Nanobody mutations against a RidA family protein from Flavobacterium

What does a nanobody do with an exposed tyrosine on a helix? That ring is the most distinctive feature of the site studied here, on a RidA family protein from Flavobacterium sp. Proteins of this family are best known for clearing reactive enamine and imine intermediates. None of these nanobodies has been made or assayed; the structures and the effects on binding are all computed predictions.

Target sequence: MSNRKFITTGVNIPKTSAPISQAVVAGNYCHISGQISVDSEGKFIDGTIEEQTELAFNNLLAVLKKTGFSINEIVFIDIAFTNLKDLEFVNPYFDSLFEVARKPARTIYQAAALPAGAKIKVMAIAIKDNI

Starting nanobody: EVQLVESGGGLVQAGGSLRLSCAASGRSISRYFMGWFRQAPGKERTFVARIIGTVGWTYYADSVKGRFTISRDNAKNTVYLQMNSLKPEDTAIYYCAAKSFFSRSRGYEYWGQGTQVTVSS

Predicted structure:
């Protein structure tokens, strides 16, 4: 009797050969693996910070949709950059993505490198409002 | 630049339903936050609903949750507002609006001309 659900594939969820689940649901908690700018086949799509941010967040939100959690149930977002100055371009998108009263907790940092040379990587934790 | 044209407004009895359409041209609606707003006589324009770009996540004002549904058809480049269980207080001009994902603007940038919805008791 497993209390956990492992999300590895699904519509619009990027394929990966990495040894991970795209998300794990444990009780009322959902952990979403870090997402970068990849297409549905897992191919890295290079581009500007705005282009990579849009695709990375689209991937995150597609995984979230498969889990049955809502965007308003996201409580924590981790954003890694390879250039911390890129935060100024991402903040307007981030601010608009969430309802004013339900913006998640967030951590921001500059990493030495990200997979595939990505400019941005995002992960999320969600908690179900209703059981 | 995207241009927006609303349709589907009209007169309906309380408890009834209407479906509004917002036809977009010039740019794909998948590239925007798309929203519906409304303005009652003598009142300020207020948020009703929005749908996010390519993933289709939806948001609603508390006053319409459970009664209104925003949706989209990317092939027709059209956003819809299905309005059920209508009340007299839903009477307003309904506006479709669009905001680019990375705009630094505080509000929506592109607006339709509006369509009147009148809910009779």
């Amino acid at each position: 009797m497993s209390n956990r659900k492992f999300i590895t594939t699904g519509v619009n969820i990027p394929k990966t050969s990495a040894p991970i689940s795209q998300a794990v649901v444990a009780g009322n908690y959902c952990h979403i693996s870090g997402q970068i700018s990849v297409d549905s086949e897992g191919k890295f799509i290079d581009g500007t910070i705005e282009e990579q941010t849009e695709l990375a967040f689209n991937n995150l939100l597609a995984v979230l949709k498969k889990t049955g959690f809502s965007i308003n149930e996201i409580v924590f977002i981790d954003i890694a950059f390879t250039n911390l100055k890129d935060l100024e371009f991402v903040n307007p998108y981030f601010d608009s993505l969430f309802e004013v009263a339900r913006k998640p907790a967030r951590t921001i940092y500059q990493a030495a490198a990200l997979p595939a040379g990505a400019k941005i990587k995002v992960m999320a934790i969600a908690i179900k409002d209703n059981i | 630049e995207v241009q927006l044209v609303e349709s589907g407004g009209g007169l309906v009895q309380a408890g009834g339903s209407l479906r509004l359409s917002c036809a977009a041209s010039g740019r794909s609606i998948s590239r925007y936050f798309m929203g519906w707003f409304r303005q009652a006589p003598g009142k300020e324009r207020t948020f009703v609903a929005r749908i996010i770009g390519t993933v289709g996540w939806t948001y609603y004002a508390d006053s319409v949750k459970g009664r209104f549904t925003i949706s989209r058809d990317n092939a027709k480049n059209t956003v819809y507002l299905q309005m059920n269980s209508l009340k007299p207080e839903d009477t307003a001009i309904y506006y479709c609006a669009a905001k680019s994902f990375f705009s630094r603007s505080r509000g929506y940038e592109y607006w339709g001309q509006g369509t009147q919805v009148t809910v009779s008791s």

Numbers run sequentially along each chain, not by an antibody scheme. Every mutation is in the nanobody, and each variant is compared with the parent, the best design so far.

The tyrosine is the target's Tyr93. In the starting model it meets three nanobody phenylalanines: Phe33 from CDR1, and Phe101 and Phe102 from CDR3. Beside it, the target's Leu61, Leu64, Ile71 and Leu97 form a greasy surface that receives CDR2, chiefly Val55, Trp57 and Tyr59. Polar groups surround this patch, including the target's Glu50, Glu54, Glu88 and Lys65.

1. What happens if the middle of the paratope changes shape, with phenylalanine 33 to tryptophan and isoleucine 52 to proline? In the parent, Phe33 lies against the target's Tyr93 and Ser96, and Ile52 in CDR2 rests on Leu97. The variant is predicted to bind far worse, and the parent stays. Its modelled pose is too uncertain to read new contacts from. Tryptophan is bulkier and proline stiffens the backbone, so either may disturb the fit, but the two effects can't be separated.

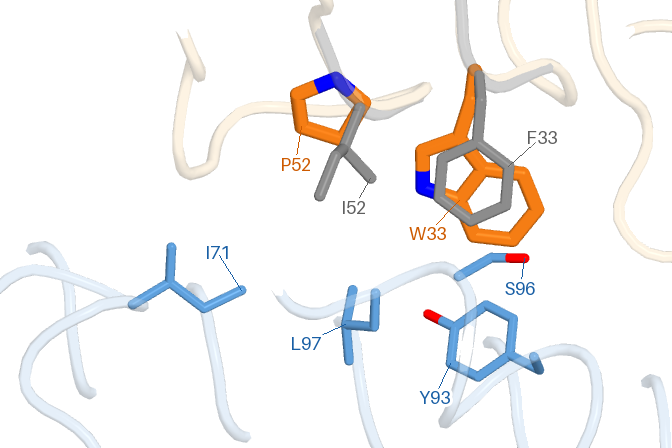
Phenylalanine 33 to tryptophan and isoleucine 52 to proline, laid onto the parent's pose, with old side chains gray, new ones orange and the target's Ile71, Tyr93, Ser96 and Leu97 blue. Only one of the repeated predictions is pictured each time, with dashes for its possible hydrogen bonds; the text counts only contacts that most of the models share.

2. Can CDR2 trade charge for bulk, through arginine 50 to serine and isoleucine 52 to tryptophan? The side chain of Arg50 hydrogen-bonds to the backbone of the target's Ser96 and Leu97, while Ile52 packs against Leu97. This pair is expected to reduce affinity, so the parent is kept. No reliable placement emerges for the new residues. Serine is probably too short to replace arginine's reach, though the tryptophan may share the blame.

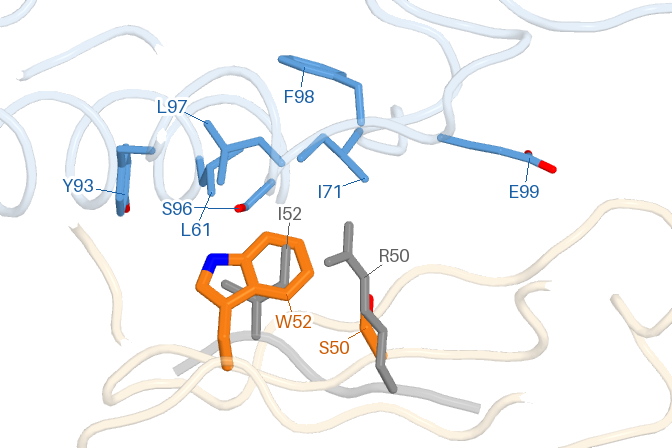
Arginine 50 to serine and isoleucine 52 to tryptophan, near the target's Leu61, Ile71, Tyr93, Ser96, Leu97, Phe98 and Glu99.

3. Is there room for a side chain at the tip of CDR2, where glycine 56 to tyrosine adds a large one? Gly56 only grazes the target's Lys65. The variant is predicted to bind about as well as the parent, which therefore stays. Tyr56 also makes just a glancing contact with Lys65, and elsewhere Phe102 loses its packing on the target's Glu54. The added ring seems to find little to hold, which fits the flat result.

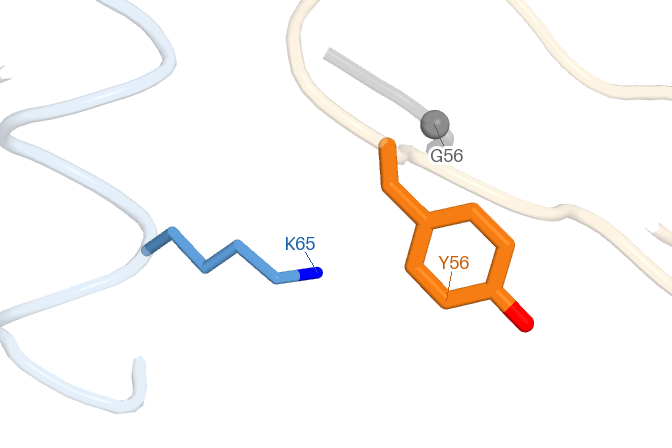
Glycine 56 to tyrosine, beside the target's Lys65.

4. How much rests on two aromatic residues, tested by phenylalanine 33 to tyrosine with tyrosine 59 to leucine? Phe33 covers the target's Tyr93 and Ser96. Tyr59 packs on Ile71 and Glu99, and its side chain hydrogen-bonds to the backbone of Leu97. Together the mutations make a much poorer predicted binder, and the parent remains. The model gives no dependable view of the new contacts. Leucine has no hydroxyl to keep the hydrogen bond, a likely part of the loss, but the change at position 33 came with it.

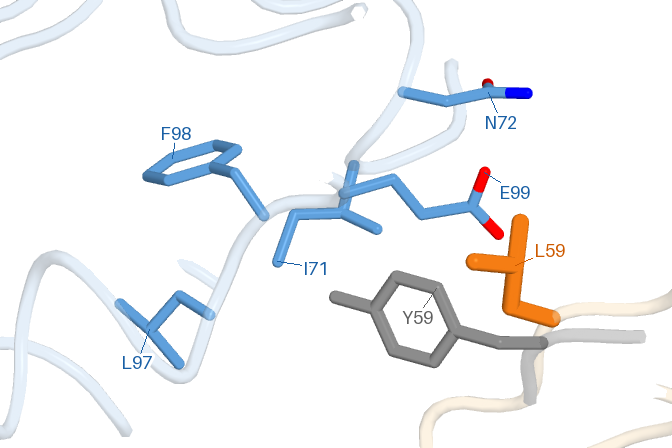
Tyrosine 59 to leucine, near the target's Ile71, Asn72, Leu97, Phe98 and Glu99.

5. Does the charge pattern matter, when arginine 50 to lysine is joined by lysine 99 to glutamate? Arg50 holds the backbone of the target's Ser96 and Leu97 through its side chain, and the nanobody's Lys99 hydrogen-bonds to Ser96. The combination is computed to be strongly unfavorable, so the parent goes forward unchanged. Where the new side chains settle is unclear. A negative charge facing a site rich in glutamates is a plausible cause, but the lysine at 50 can't be cleared.

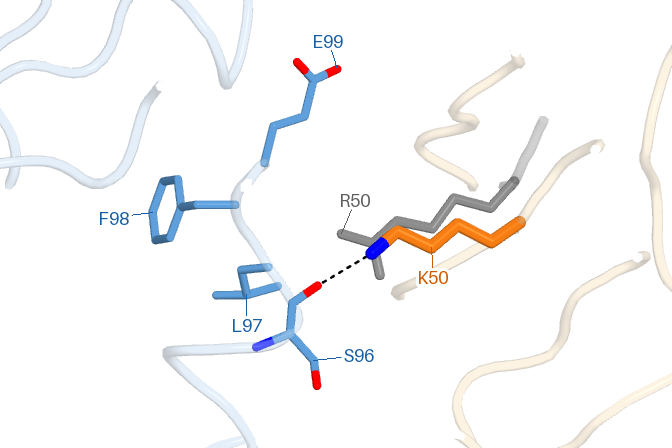
Arginine 50 to lysine, near the target's Ser96, Leu97, Phe98 and Glu99.

6. Does position 33 need a ring, or only something greasy, as in phenylalanine 33 to isoleucine? Phe33 still sits on the target's Tyr93 and Ser96 in the parent. Alone, this mutation is predicted to bind worse, and the parent holds its place. The pose is again too doubtful for contacts to be listed. Isoleucine is hydrophobic but not aromatic, so the loss of a flat ring beside Tyr93 may be what costs.

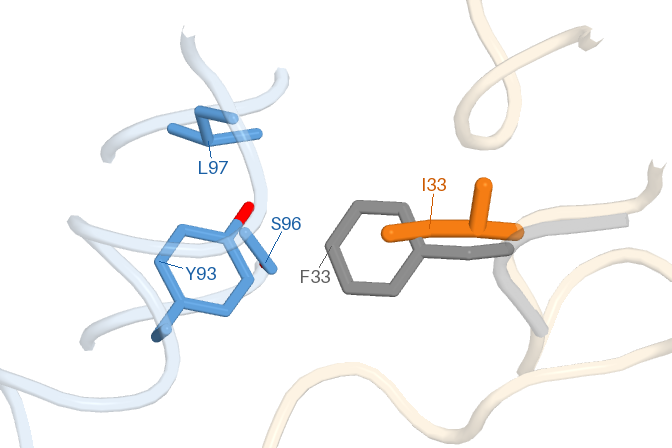
Phenylalanine 33 to isoleucine, near the target's Tyr93, Ser96 and Leu97.

7. Are two positive side chains interchangeable in CDR3, given arginine 104 to lysine? The side chain of Arg104 hydrogen-bonds to the backbone of the target's Glu88 and packs on Pro92. The variant is expected to leave affinity nearly unchanged, and the parent is retained. Lys104 keeps the packing on Pro92 but not the hydrogen bond, and Ile52 loses its packing on Leu97. The preserved positive charge and long chain may explain why so little changes.

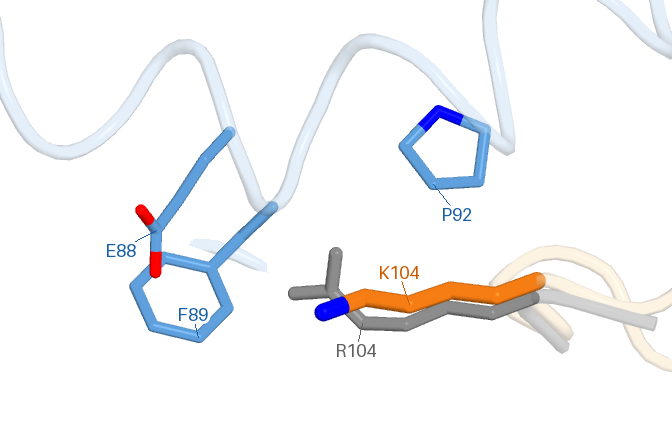
Arginine 104 to lysine, near the target's Glu88, Phe89 and Pro92.

8. What is a single hydrogen bond worth, if threonine 54 to glycine removes the side chain that makes it? Thr54, in CDR2, bonds to the target's Asn58. The variant is a better predicted binder and becomes the new parent. Gly54 has no steady contact with the target, so the contacts alone don't account for the gain. Less bulk at this point in the loop may help it settle, but that is only a guess.

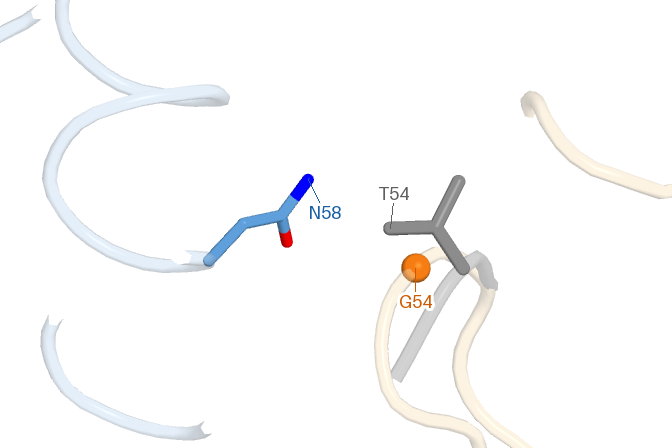
Threonine 54 to glycine, near the target's Asn58.

9. Could extra hydroxyls help, with phenylalanine 33 to tyrosine and serine 103 to tyrosine? In the current parent, Phe33 packs on the target's Tyr93, Ser96 and Leu97, while Ser103 in CDR3 only brushes Pro92. The pair is expected to reduce affinity sharply, and the parent stands. Neither new tyrosine has a trustworthy position in the model. One may place a polar group in a greasy contact and the other adds bulk, but nothing here tells them apart.

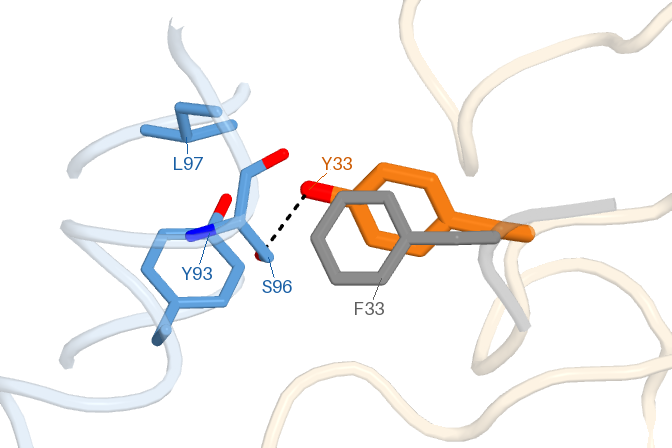
Phenylalanine 33 to tyrosine, near the target's Tyr93, Ser96 and Leu97.

10. What if the edges of the interface change character, by valine 55 to threonine and arginine 104 to tyrosine? Val55 packs on the target's Leu61, and its backbone hydrogen-bonds to Lys65. Arg104 now forms a salt bridge with Glu88. The double variant is predicted to bind far worse, leaving the parent in place. Its contacts can't be read with confidence. Tyrosine can't supply the positive charge that pairs with Glu88, which probably hurts, though threonine is also more polar than valine.

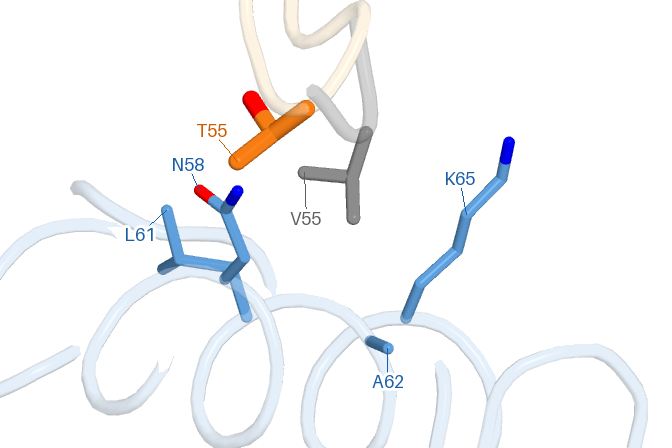
Valine 55 to threonine, near the target's Asn58, Leu61, Ala62 and Lys65.

11. Can CDR2 carry its grease elsewhere, with glycine 54 to leucine and tyrosine 59 to valine? Gly54 makes no lasting contact, whereas Tyr59 packs on the target's Ile71 and Glu99 and uses its side chain to hydrogen-bond to the backbone of Leu97. This combination is a poorer predicted binder, so the parent is kept. Leu54 merely skims Asn58, and Val59 keeps only a faint touch on Glu99. Valine lacks both the ring and the hydroxyl of tyrosine, the likelier source of the loss, although leucine 54 isn't ruled out.

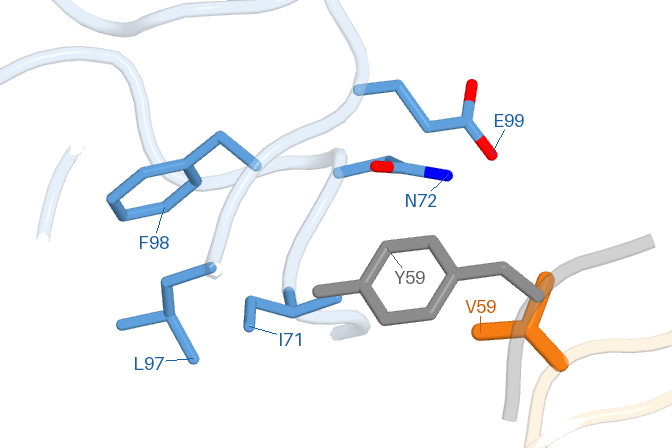
Tyrosine 59 to valine, near the target's Ile71, Asn72, Leu97, Phe98 and Glu99.

12. Can the interface spare two arginines, through arginine 50 to tyrosine and arginine 104 to valine? Arg50's side chain bonds to the backbone of the target's Ser96 and Leu97, and Arg104 pairs with Glu88 in a salt bridge. Losing both is computed to be highly unfavorable, and the parent is unchanged. The model offers no firm pose for the replacements. Two positive charges disappear beside an acidic surface, which may explain the drop without showing which matters more.

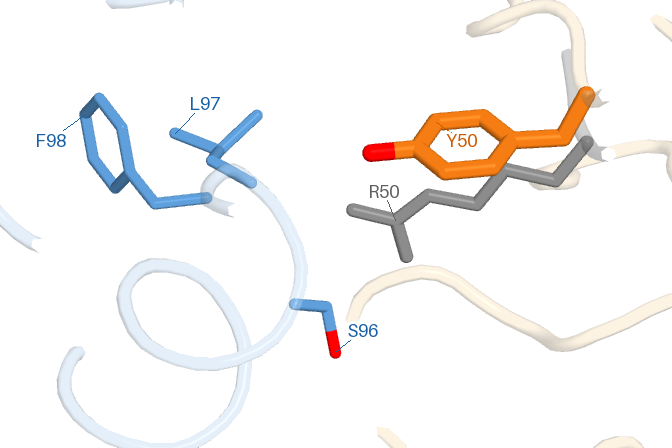
Arginine 50 to tyrosine, near the target's Ser96, Leu97 and Phe98.

13. Does the greasy patch need the largest ring, or will tryptophan 57 to phenylalanine do? Trp57, in CDR2, covers the target's Leu61, Leu64, Lys65, Ser70 and Ile71. The mutation is expected to enhance affinity, and the variant becomes the parent. Phe57 touches the same five residues, while the nanobody's Arg72 now lies near Lys65, a like charge that should not help. A smaller ring may fit more easily, but the contacts don't show why it gains.

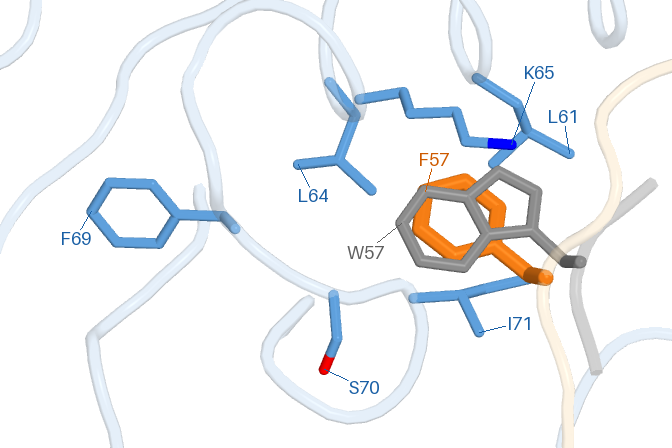
Tryptophan 57 to phenylalanine, near the target's Leu61, Leu64, Lys65, Phe69, Ser70 and Ile71.

14. What do two conservative swaps do together, isoleucine 52 to valine and arginine 106 to lysine? Ile52 lightly touches the target's Ile71 and Leu97, and Arg106 in CDR3 has no steady contact. The pair is predicted to bind better and is carried forward as the parent. Val52 packs on Leu97, while Lys106 still contacts nothing steadily. Nearby, the backbone of Gly54 hydrogen-bonds to Asn58, Val55 reaches Ala62, Arg50 shifts a hydrogen bond from the backbone of Leu97 to that of Phe98, and Arg72 no longer crowds Lys65. A slimmer residue at 52 may let CDR2 settle closer, but the share of each mutation is unknown.

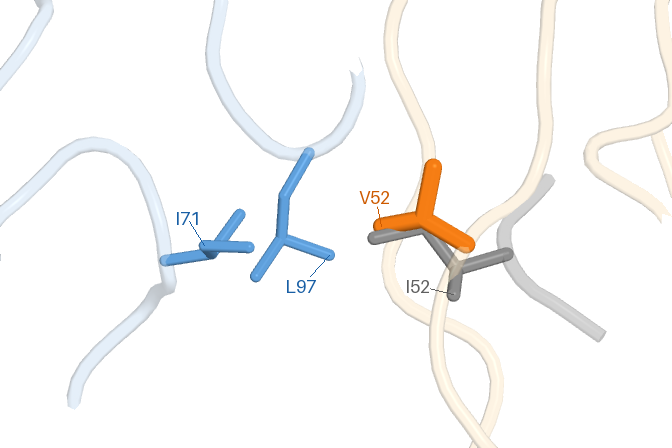
Isoleucine 52 to valine, near the target's Ile71 and Leu97.

15. Must CDR3 meet the target's tyrosine with a ring, or can phenylalanine 101 to leucine serve, here alongside arginine 104 to lysine? Phe101 packs on Glu54 and Tyr93, and Arg104 on Pro92. The double variant is a better predicted binder and takes over as the parent. Leu101 and Lys104 keep those same contacts, so the contacts don't explain the improvement. The lysine alone changed little in an earlier parent, which hints at the leucine without proving it.

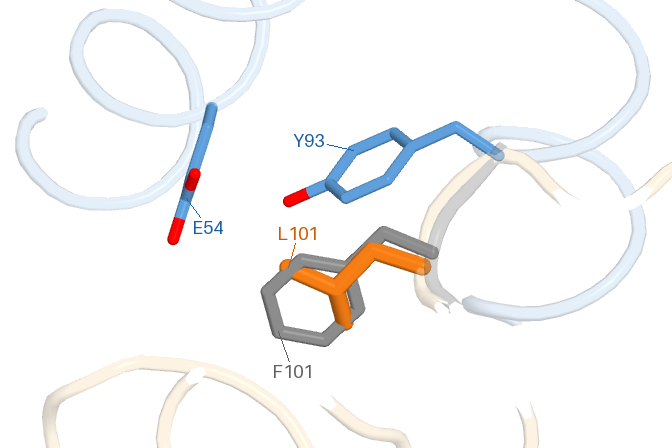
Phenylalanine 101 to leucine, near the target's Glu54 and Tyr93.

16. Can the tip of CDR2 reach new ground, with glycine 56 to tryptophan? Gly56 still only grazes the target's Lys65. The variant is computed to be unfavorable, and the parent remains. Trp56 does pack on Asn12, Leu61 and Ala62, but Val55 loses its packing on Leu61 and Ala62 and its backbone hydrogen bond to Lys65. The large ring probably pushes its neighbor aside, exchanging established contacts for new ones.

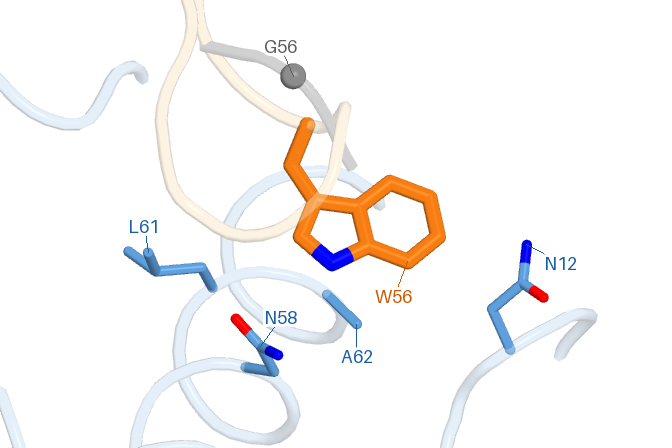
Glycine 56 to tryptophan, near the target's Asn12, Asn58, Leu61 and Ala62.

17. How finely are two contacts with Glu54 tuned, when arginine 31 to lysine accompanies leucine 101 to valine? Arg31, in CDR1, forms a salt bridge with the target's Glu54, and Leu101 packs on Glu54 and Tyr93. The pair is predicted to bind far worse, so the parent is kept. Lys31 retains the salt bridge, and Val101 retains Tyr93 but loses Glu54. Valine's shorter side chain may leave a gap, though the loss can't be assigned to it alone.

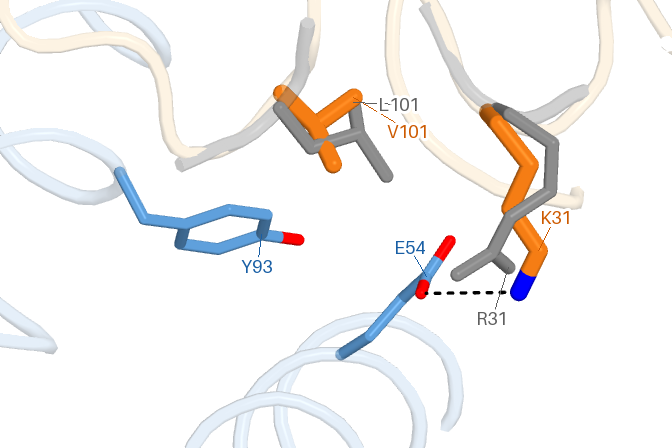
Arginine 31 to lysine and leucine 101 to valine, near the target's Glu54 and Tyr93.

The best design is therefore the parent from the fifteenth question. It carries glycine 54, phenylalanine 57, valine 52, lysine 106, leucine 101 and lysine 104, and it is predicted to bind far better than the starting nanobody.

Final nanobody: EVQLVESGGGLVQAGGSLRLSCAASGRSISRYFMGWFRQAPGKERTFVARIVGGVGFTYYADSVKGRFTISRDNAKNTVYLQMNSLKPEDTAIYYCAAKSLFSKSKGYEYWGQGTQVTVSS

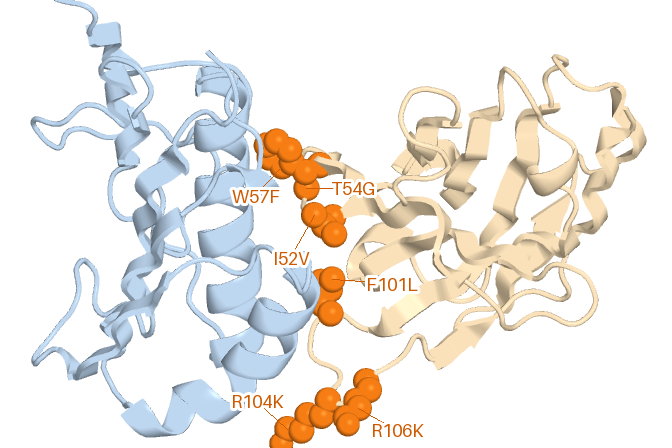
The whole final complex, with the target pale blue, the binder pale orange and the side chains that differ from the start as orange spheres.

What does this target want from a binder? The predictions favor a greasy center with positive charge around it. At nanobody position 33, phenylalanine suits the target's Tyr93, Ser96 and Leu97; isoleucine alone is worse, while tyrosine and tryptophan fell only in company. At 101, leucine does well against Tyr93 and Glu54, and valine looks too short, though both came with other changes. Phe102 adds an aromatic contact with Tyr93 but was never varied.

In CDR2, phenylalanine at 57 is favored over tryptophan on the patch from Leu61 to Ile71. Tyrosine at 59 appears worth keeping, since leucine and valine each accompanied a loss. A small valine at 52 and a valine at 55 fit the best model, while glycine is favored over threonine at 54. Position 56 is best left small: tyrosine gains nothing and tryptophan costs affinity.

Among the charges, arginine at 50 looks important for the backbone around Ser96 to Phe98, as every replacement came with a loss, always beside a second mutation. Lysine or arginine serves at 104 near Glu88 and Pro92. Positive residues at 31 and 99 match the contacts with Glu54 and Ser96. The predictions advise against negative charge at 99, bulk at the tip of CDR2, and giving up several anchors at once, with the caution that paired mutations leave some of the blame unassigned.